# Nanobody substitutions against FAD assembly factor SdhE

The target is SdhE from Rhodosalinus sediminis: MRSMRRGTKEMDVILMRYFEAEGASLDAAALDQYEALLEEGDTDLYAWISGQTPPPERHAEAVAAIQALLPSTE

The starting nanobody, numbered sequentially along its chain: QVQLVESGGGSAQPGGSLRLSCAVSGSISNIVLVGWFRQAPGKQRELVARIRTYNSRPNYADSVKGRFTISRDNGWNTVYLQSNSLKPEDSAVYYCNVRKLIPGEIRTYDYWGQGTQVTVSS

A model of the two together, with the target as the first chain:
């Protein structure tokens, strides 16, 4: 049985939710930004999206857009 | 911690206007969304309008598009809802909402005001 990658699965859900919510309205530049973000490692993505580490400028807009769609508590 | 105080509610006639205000105090860092929700008696709370802070781009419920406008001051200390062409179905308690990022976690936290009543007579 294939083992599941915990961080990768959570990150896949977050990225998929963002793309489902925004993907049809993204212009070509925003789609390029999203695809460039997908090439980054899960550890870096987690640190940026959680707000633990600021993202590099090339990813700042895409990361902020994802952060706005993160699940809310209370 | 954030505290939200709504004002500007009241009575209006059909076709009238009201401007709602939300005073935002406390820590405003890591705010990702600011908005307005409403709840009529016997109904679920529904989104009215919200702004993404990173680009100030608004989003509206279909029922209010073209009639309501959300805005804010430069410092995000006050958020407004200009409510034009009011209809009886707009009658509800309107709540200000702020959503903040929780640093180091893949989640956010919602803060709510106590609400302000809007009543549009038939």
């Amino acid at each position: 049985m294939r083992s599941m990658r915990r961080g990768t699965k959570e990150m896949d859900v977050i990225l998929m939710r963002y793309f489902e919510a925004e993907g049809a309205s993204l212009d070509a530049a925003a789609l390029d930004q999203y695809e460039a973000l997908l090439e980054e490692g899960d550890t870096d993505l987690y640190a940026w999206i959680s707000g633990q580490t600021p993202p590099p400028e090339r990813h700042a807009e895409a990361v902020a857009a994802i952060q706005a769609l993160l699940p809310s508590t209370e | 911690q954030v505290q939200l105080v709504e004002s500007g509610g009241g009575s209006a006639q059909p076709g009238g206007s009201l401007r709602l205000s939300c005073a935002v105090s406390g820590s405003i860092s890591n705010i990702v969304l600011v908005g307005w929700f409403r709840q009529a008696p016997g109904k679920q709370r529904e989104l009215v309008a919200r702004i993404r802070t990173y680009n100030s781009r608004p989003n509206y419920a279909d029922s209010v598009k073209g009639r309501f406008t959300i805005s804010r001051d430069n410092g995000w200390n006050t958020v407004y809802l200009q409510s034009n062409s009011l209809k009886p179905e707009d009658s509800a308690v309107y709540y200000c909402n702020v959503r903040k990022l929780i640093p180091g976690e893949i989640r956010t936290y919602d803060y709510w005001g106590q609400g302000t009543q809007v009543t549009v007579s038939s």

All structures and binding outcomes here are computed predictions, not laboratory measurements.

## Trial 1: G104L+T108S

With G104L+T108S, predicted affinity falls below that of the starting design, the first reference. In the reference's CDR3, G104 hydrogen-bonds backbone to backbone with target S50, while T108 bonds along target L70, P71 and T73. The variant cannot be placed reliably. Leucine may restrict the backbone, and serine lacks threonine's preference for an extended chain.

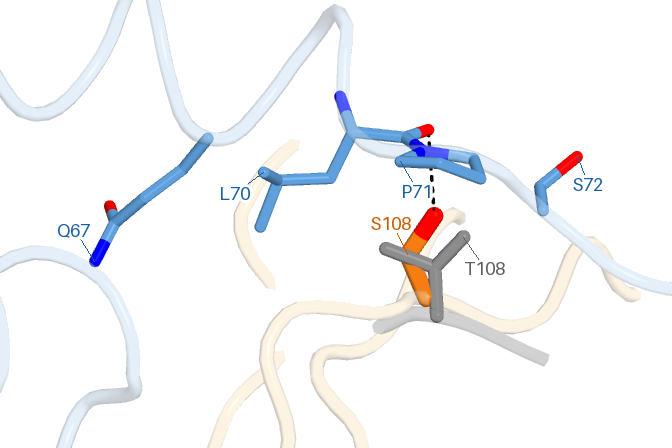
T108S near target L70, P71 and S72, with the old side chain gray, the new one orange and target residues blue. The close-ups each come from a single predicted structure, whose polar contacts are dashed; the text goes by what most predictions agree on, which may be fewer bonds.

## Trial 2: L101V+T108G

The L101V+T108G variant is predicted to bind worse, and its placement is uncertain. In CDR3, valine shortens the side chain resting on target Q67, while glycine removes the hydroxyl of T108 and may loosen the segment paired with the target's backbone.

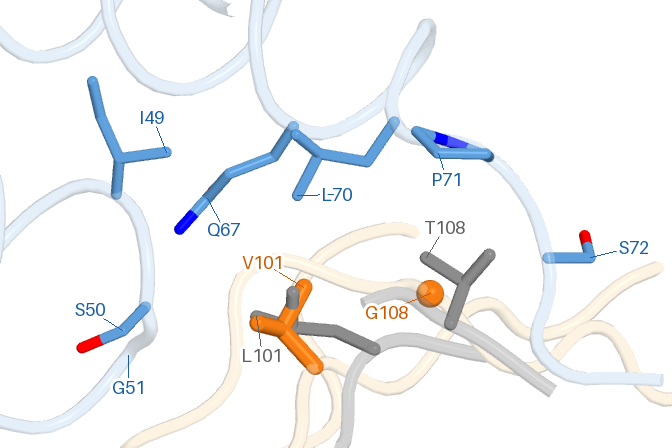
L101V and T108G beside target Q67, L70 and P71.

## Trial 3: I106L+R107D

Per the model, I106L+R107D probably boosts affinity. In CDR3, L106 keeps isoleucine's contacts with target I14, Y46, I49 and S50 and also reaches E10 and M11. D107 still touches target T73 but loses arginine's hydrogen bond to it. Leucine's fuller fit in this largely hydrophobic helical pocket is a plausible, though not isolated, cause. The variant becomes the reference.

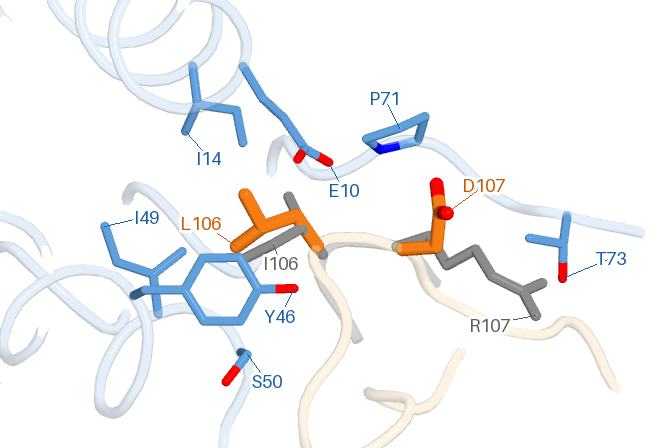
I106L and R107D with target E10, I14, Y46, I49 and T73.

## Trial 4: S56G+D107A

Predicted affinity improves with S56G+D107A, and both substitutions carry forward. Position 56 in CDR2 has no lasting target contact either way, and A107 only grazes target L70, P71 and T73, where aspartate rested on T73. The contacts do not explain the gain, though shedding a negative charge near the target's acidic C-terminus may help.

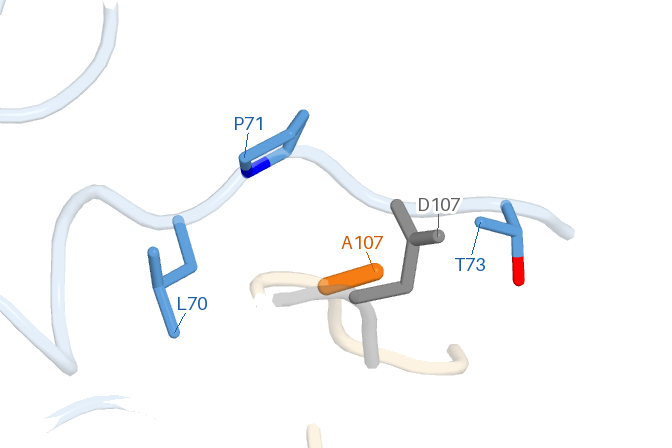
D107A beside target L70, P71 and T73.

## Trial 5: A107R+D110P

For A107R+D110P, the modelled interface binds better. The restored R107 lies against target T73. Further along CDR3, P110 gives up aspartate's hydrogen bond to target S72 but still touches E74, now without a like charge beside it. Binder R99 gains a hydrogen bond to the target's L70 backbone and contact with S72, and binder G104 bonds to target S50. Relieved repulsion and a stiffer loop may both contribute. This is the new reference.

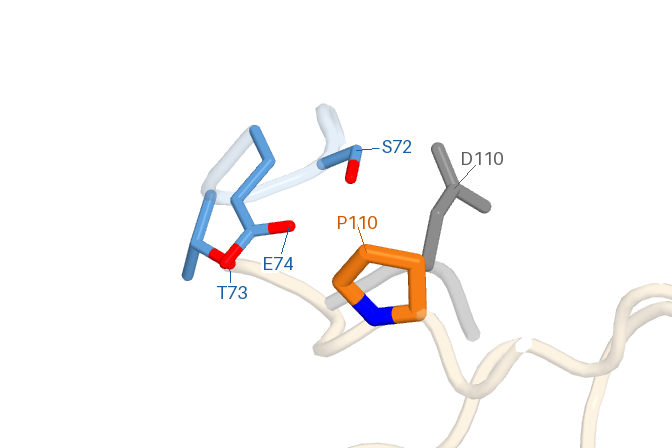
D110P beside target S72, T73 and E74.

## Trial 6: R52N+L106H

The model suggests that R52N+L106H sharply lowers affinity, and it finds no dependable binding mode. Asparagine cannot reproduce the salt bridge from R52, in CDR2, to target E22. Histidine brings a polar ring to the pocket around target M11 and I49. Either could be responsible.

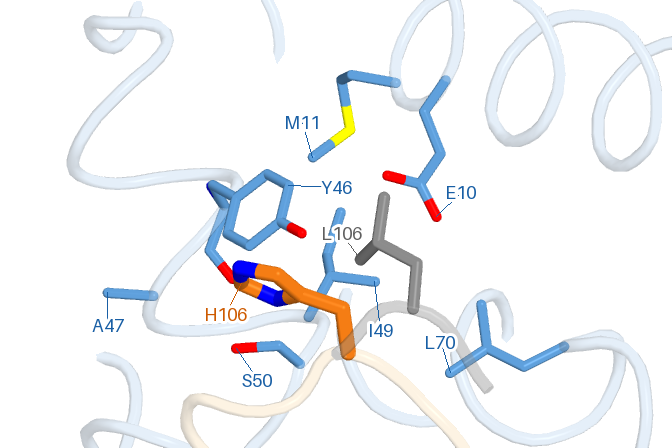
L106H among target M11, Y46 and I49, with the variant laid onto the reference's pose.

## Trial 7: R52D+L106T

Predicted affinity drops far below the reference with R52D+L106T, and the complex is poorly defined. Aspartate would confront target E22 with its own charge, while the smaller, polar threonine would probably leave leucine's pocket underfilled.

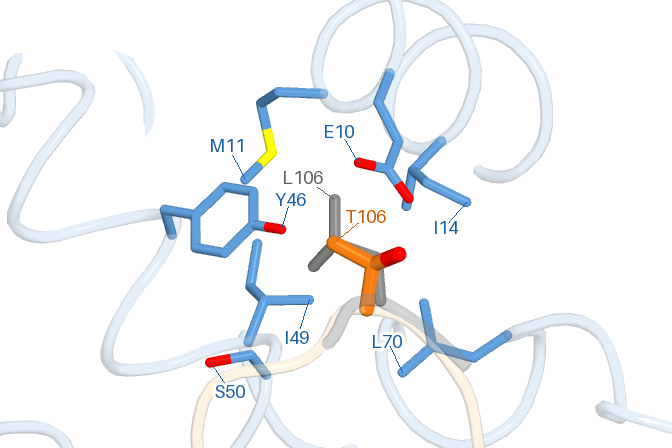
L106T among target M11, I14 and I49, with the variant superimposed on the reference's pose.

## Trial 8: L33P+L101R

The L33P+L101R variant is expected to bind much worse and has no reliable placement. L33 in CDR1 and L101 in CDR3 lie against target A68 and Q67 in the reference. Proline may distort CDR1, and arginine brings a long, charged side chain to a spot that accommodates leucine.

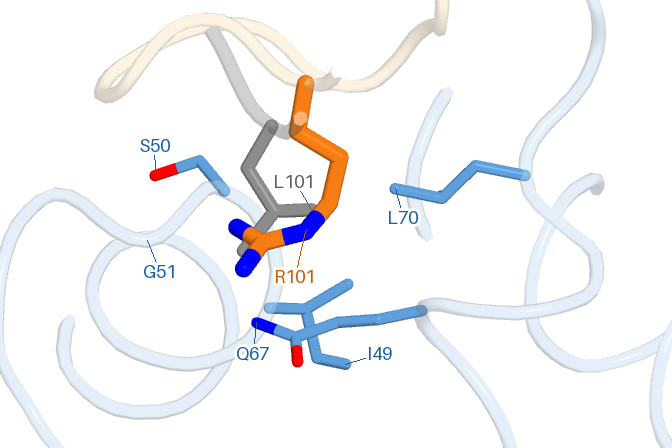
L101R near target I49, Q67 and L70.

## Trial 9: V32I+L101D

According to the model, V32I+L101D probably lowers affinity greatly, leaving the pose uncertain. Isoleucine enlarges a CDR1 residue that only brushes target Q67 and A68. Aspartate replaces the nonpolar contact of L101 on Q67 with a charge that may be costly to bury.

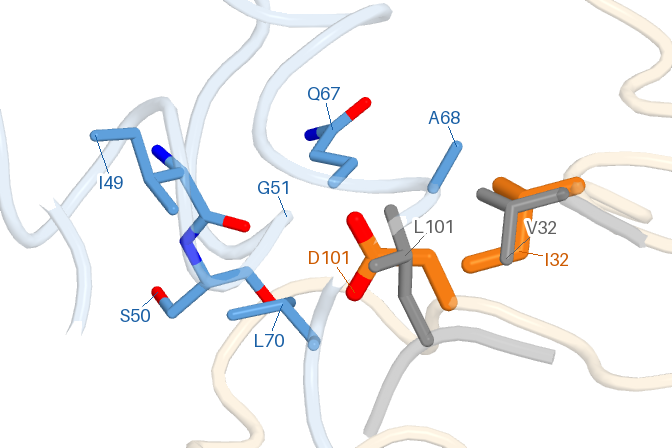
V32I and L101D near target Q67 and A68, with the variant overlaid on the reference's pose.

## Trial 10: R52H+P103S

With R52H+P103S, predicted affinity is diminished. H52 keeps contact with target A68 and hydrogen-bonds to the A64 backbone, but the salt bridge to E22 is gone. In CDR3, S103 skims target S50, G51 and Q52 as proline does, while neighboring G104 loses its bond to S50. The lost ion pair or a looser loop could account for the decline.

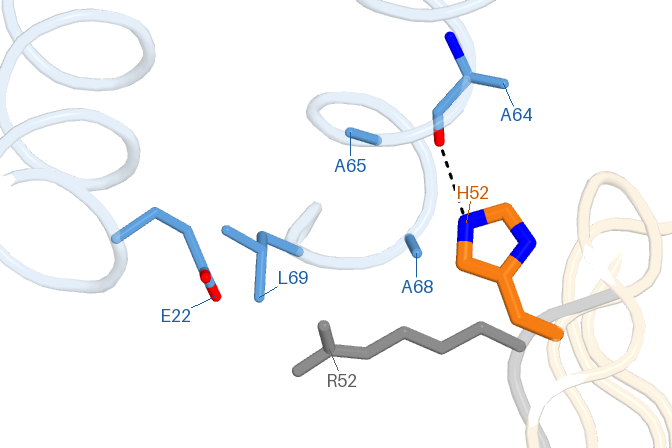
R52H near target E22, A64 and A68.

## Trial 11: E105P+P110D

For E105P+P110D, the interface is predicted to bind worse. Position 105 in CDR3 remains peripheral, grazing target E10 instead of Y46 and S50. D110 recovers its hydrogen bond to target S72 but again sits near E74, and binder R99 lets go of target L70 and S72. This mirrors trial 5 and suggests that proline suits position 110 better, although E105P may share the cost.

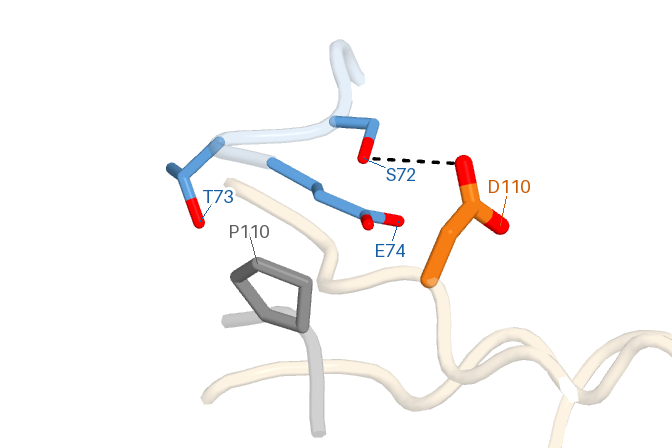
P110D beside target S72 and E74.

## Trial 12: R52I+L101F

The model indicates that R52I+L101F probably weakens binding. I52 rests on target A65 and A68, and binder R50 and R57 take over the pairing with target E22. F101 spreads beyond target Q67 to S50, G51 and L70, but binder G104 loses its bond to target Y46, and binder Y54 and R99 also lose contacts. The new interactions apparently fail to offset these losses.

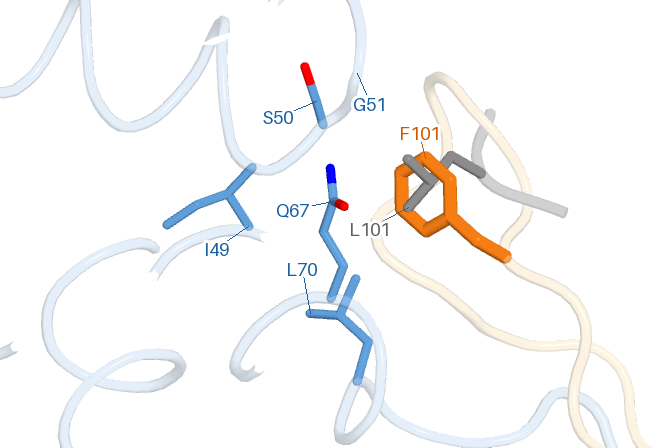
L101F among target S50, G51, Q67 and L70.

## Trial 13: V32L+L33I

Predicted affinity is greatly reduced by V32L+L33I. In CDR1, L32 settles against target Q67, while I33 retains only a glancing contact with A68. Binder G104 also loses its bond to target S50. Side-chain shape may matter here, but these modest shifts do not readily explain so large a drop.

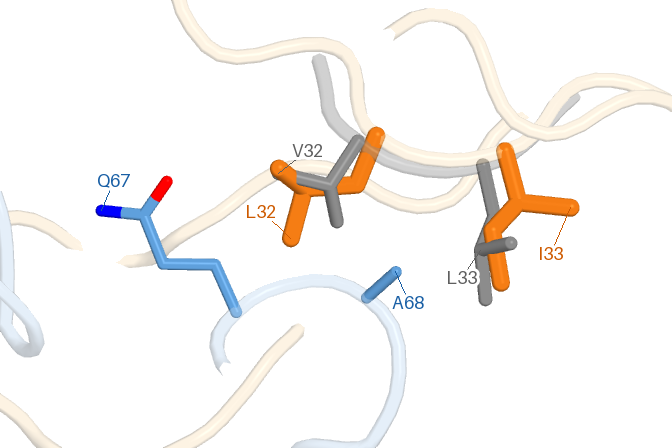
V32L and L33I beside target Q67 and A68.

## Trial 14: Y54S+L101T

The Y54S+L101T variant binds worse in the prediction. In CDR2, tyrosine covers target E61, A64 and A65, whereas serine scarcely reaches A64. T101 keeps the contact with target Q67, though binder T108 loses a bond to the target's P71 backbone. Uncovering the alanine-rich helix face is a likely cost.

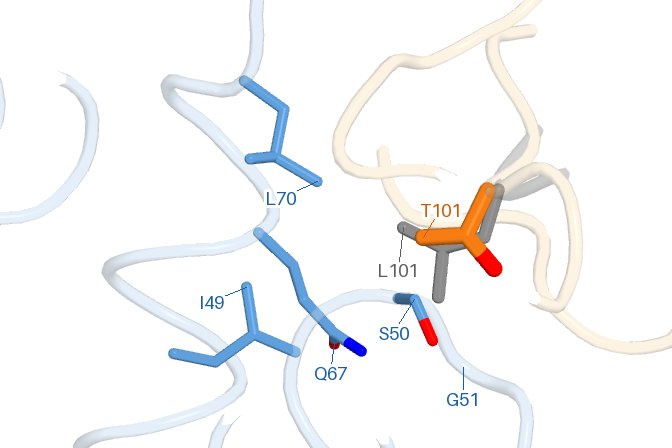
L101T near target Q67 and L70.

## Trial 15: E105V+Y109W

Per the model, E105V+Y109W probably leaves affinity about the same. V105 only brushes target Y46 and S50, as glutamate does. W109 leans on target T73, where tyrosine grazes T73 and E74. Both CDR3 positions seem peripheral, and the reference is unchanged.

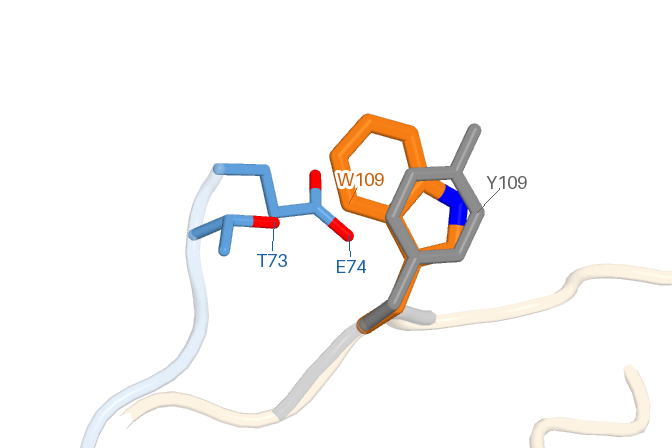
Y109W beside target T73 and E74.

## Trial 16: L33F+R99M

Predicted affinity declines with L33F+R99M. F33 still contacts target A68 and M99 still contacts S72, but methionine cannot donate arginine's hydrogen bond to the L70 backbone. Binder R52 also loses target E22 and A68, and binder Y54 loses E61, perhaps because the larger F33 displaces CDR2.

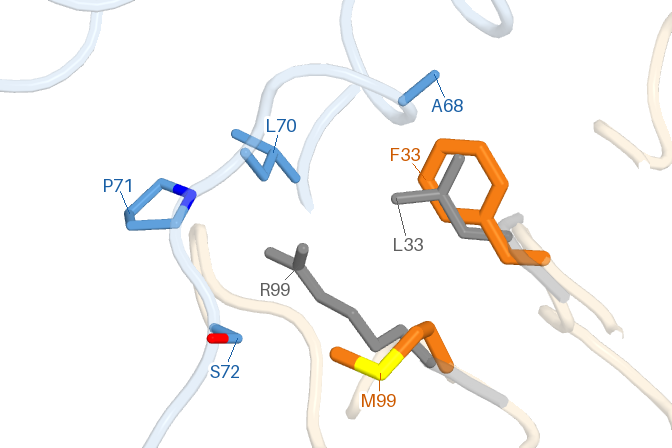
L33F and R99M with target A68, L70 and S72.

## Trial 17: Y54F+L106D

For Y54F+L106D, computed binding is far worse, and no trustworthy pose emerges. Phenylalanine removes only the hydroxyl of Y54, whereas aspartate puts a negative charge into a nonpolar pocket bordered by target E10. L106D is therefore the likelier cause.

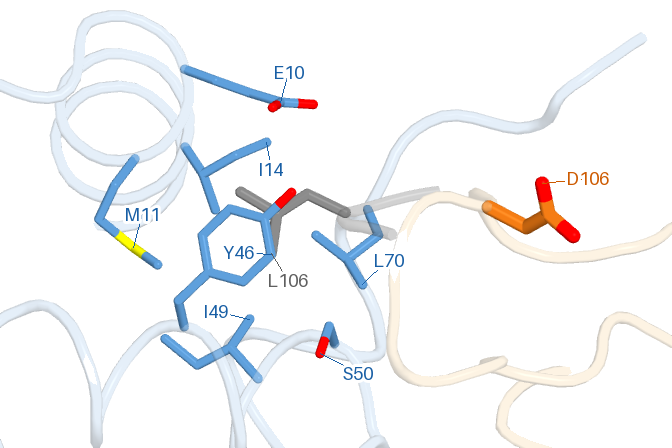
L106D among target E10, M11 and I49, with the variant laid onto the reference's pose.

## Trial 18: L106F+T108N

By the model's estimate, L106F+T108N lowers affinity substantially. F106 touches the same target residues as leucine, yet binder G104 loses its bonds to target Y46 and S50, suggesting that the ring pushes the loop outward. N108 keeps the backbone pairing with target P71 and T73, but trades threonine's packing on L70 and side-chain bond to P71 for a bond to the L70 backbone. Both substitutions may contribute.

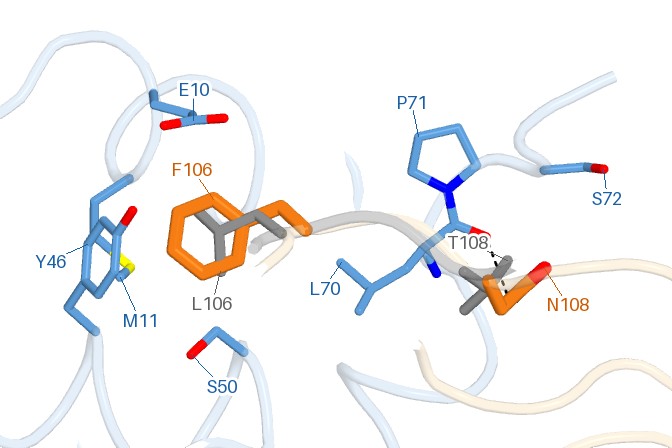
L106F and T108N with target M11, Y46, L70 and P71.

## What this target asks of a binder

The best design comes from trial 5 and differs from the start by S56G+I106L+D110P: QVQLVESGGGSAQPGGSLRLSCAVSGSISNIVLVGWFRQAPGKQRELVARIRTYNGRPNYADSVKGRFTISRDNGWNTVYLQSNSLKPEDSAVYYCNVRKLIPGELRTYPYWGQGTQVTVSS

It is predicted to bind far better than the start, with moderate confidence in the modelled interface.

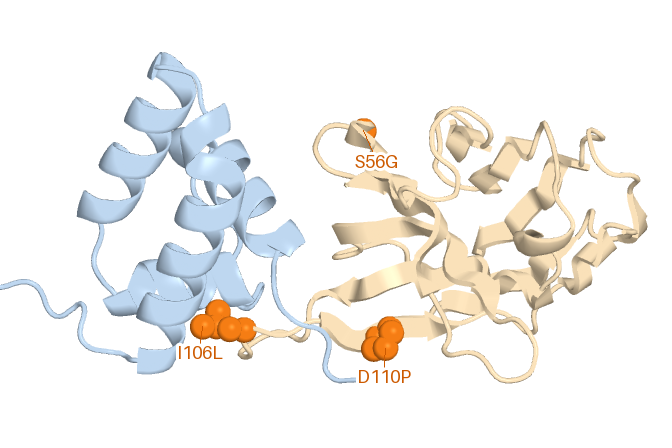
The final complex, with the target pale blue, the binder pale orange and side chains that differ from the start as orange spheres.

Because substitutions come in pairs, individual preferences are inferences. The predictions favor a CDR3 that places a medium-sized aliphatic residue, preferably L106, in the pocket formed by target E10, M11, I14, Y46, I49 and S50. Variants with polar, charged or aromatic residues there fare much worse. Around this anchor, they favor G104 for backbone bonds to target Y46 and S50, L101 against target Q67, and T108 and R99 for hydrogen bonds along the target's C-terminal loop. Position 110 does better with proline than with an acid beside target E74.

On the helix preceding that loop, the predictions favor the aromatic Y54 over target E61, A64 and A65, and L33 against target A68, with V32 left unchanged. Positively charged R52 supplies the salt bridge to nearby target E22. Binder positions 105, 107 and 109 appear more tolerant. Removing these hydrogen bonds or the salt bridge is disfavored, as is adding bulk merely to touch more of the target.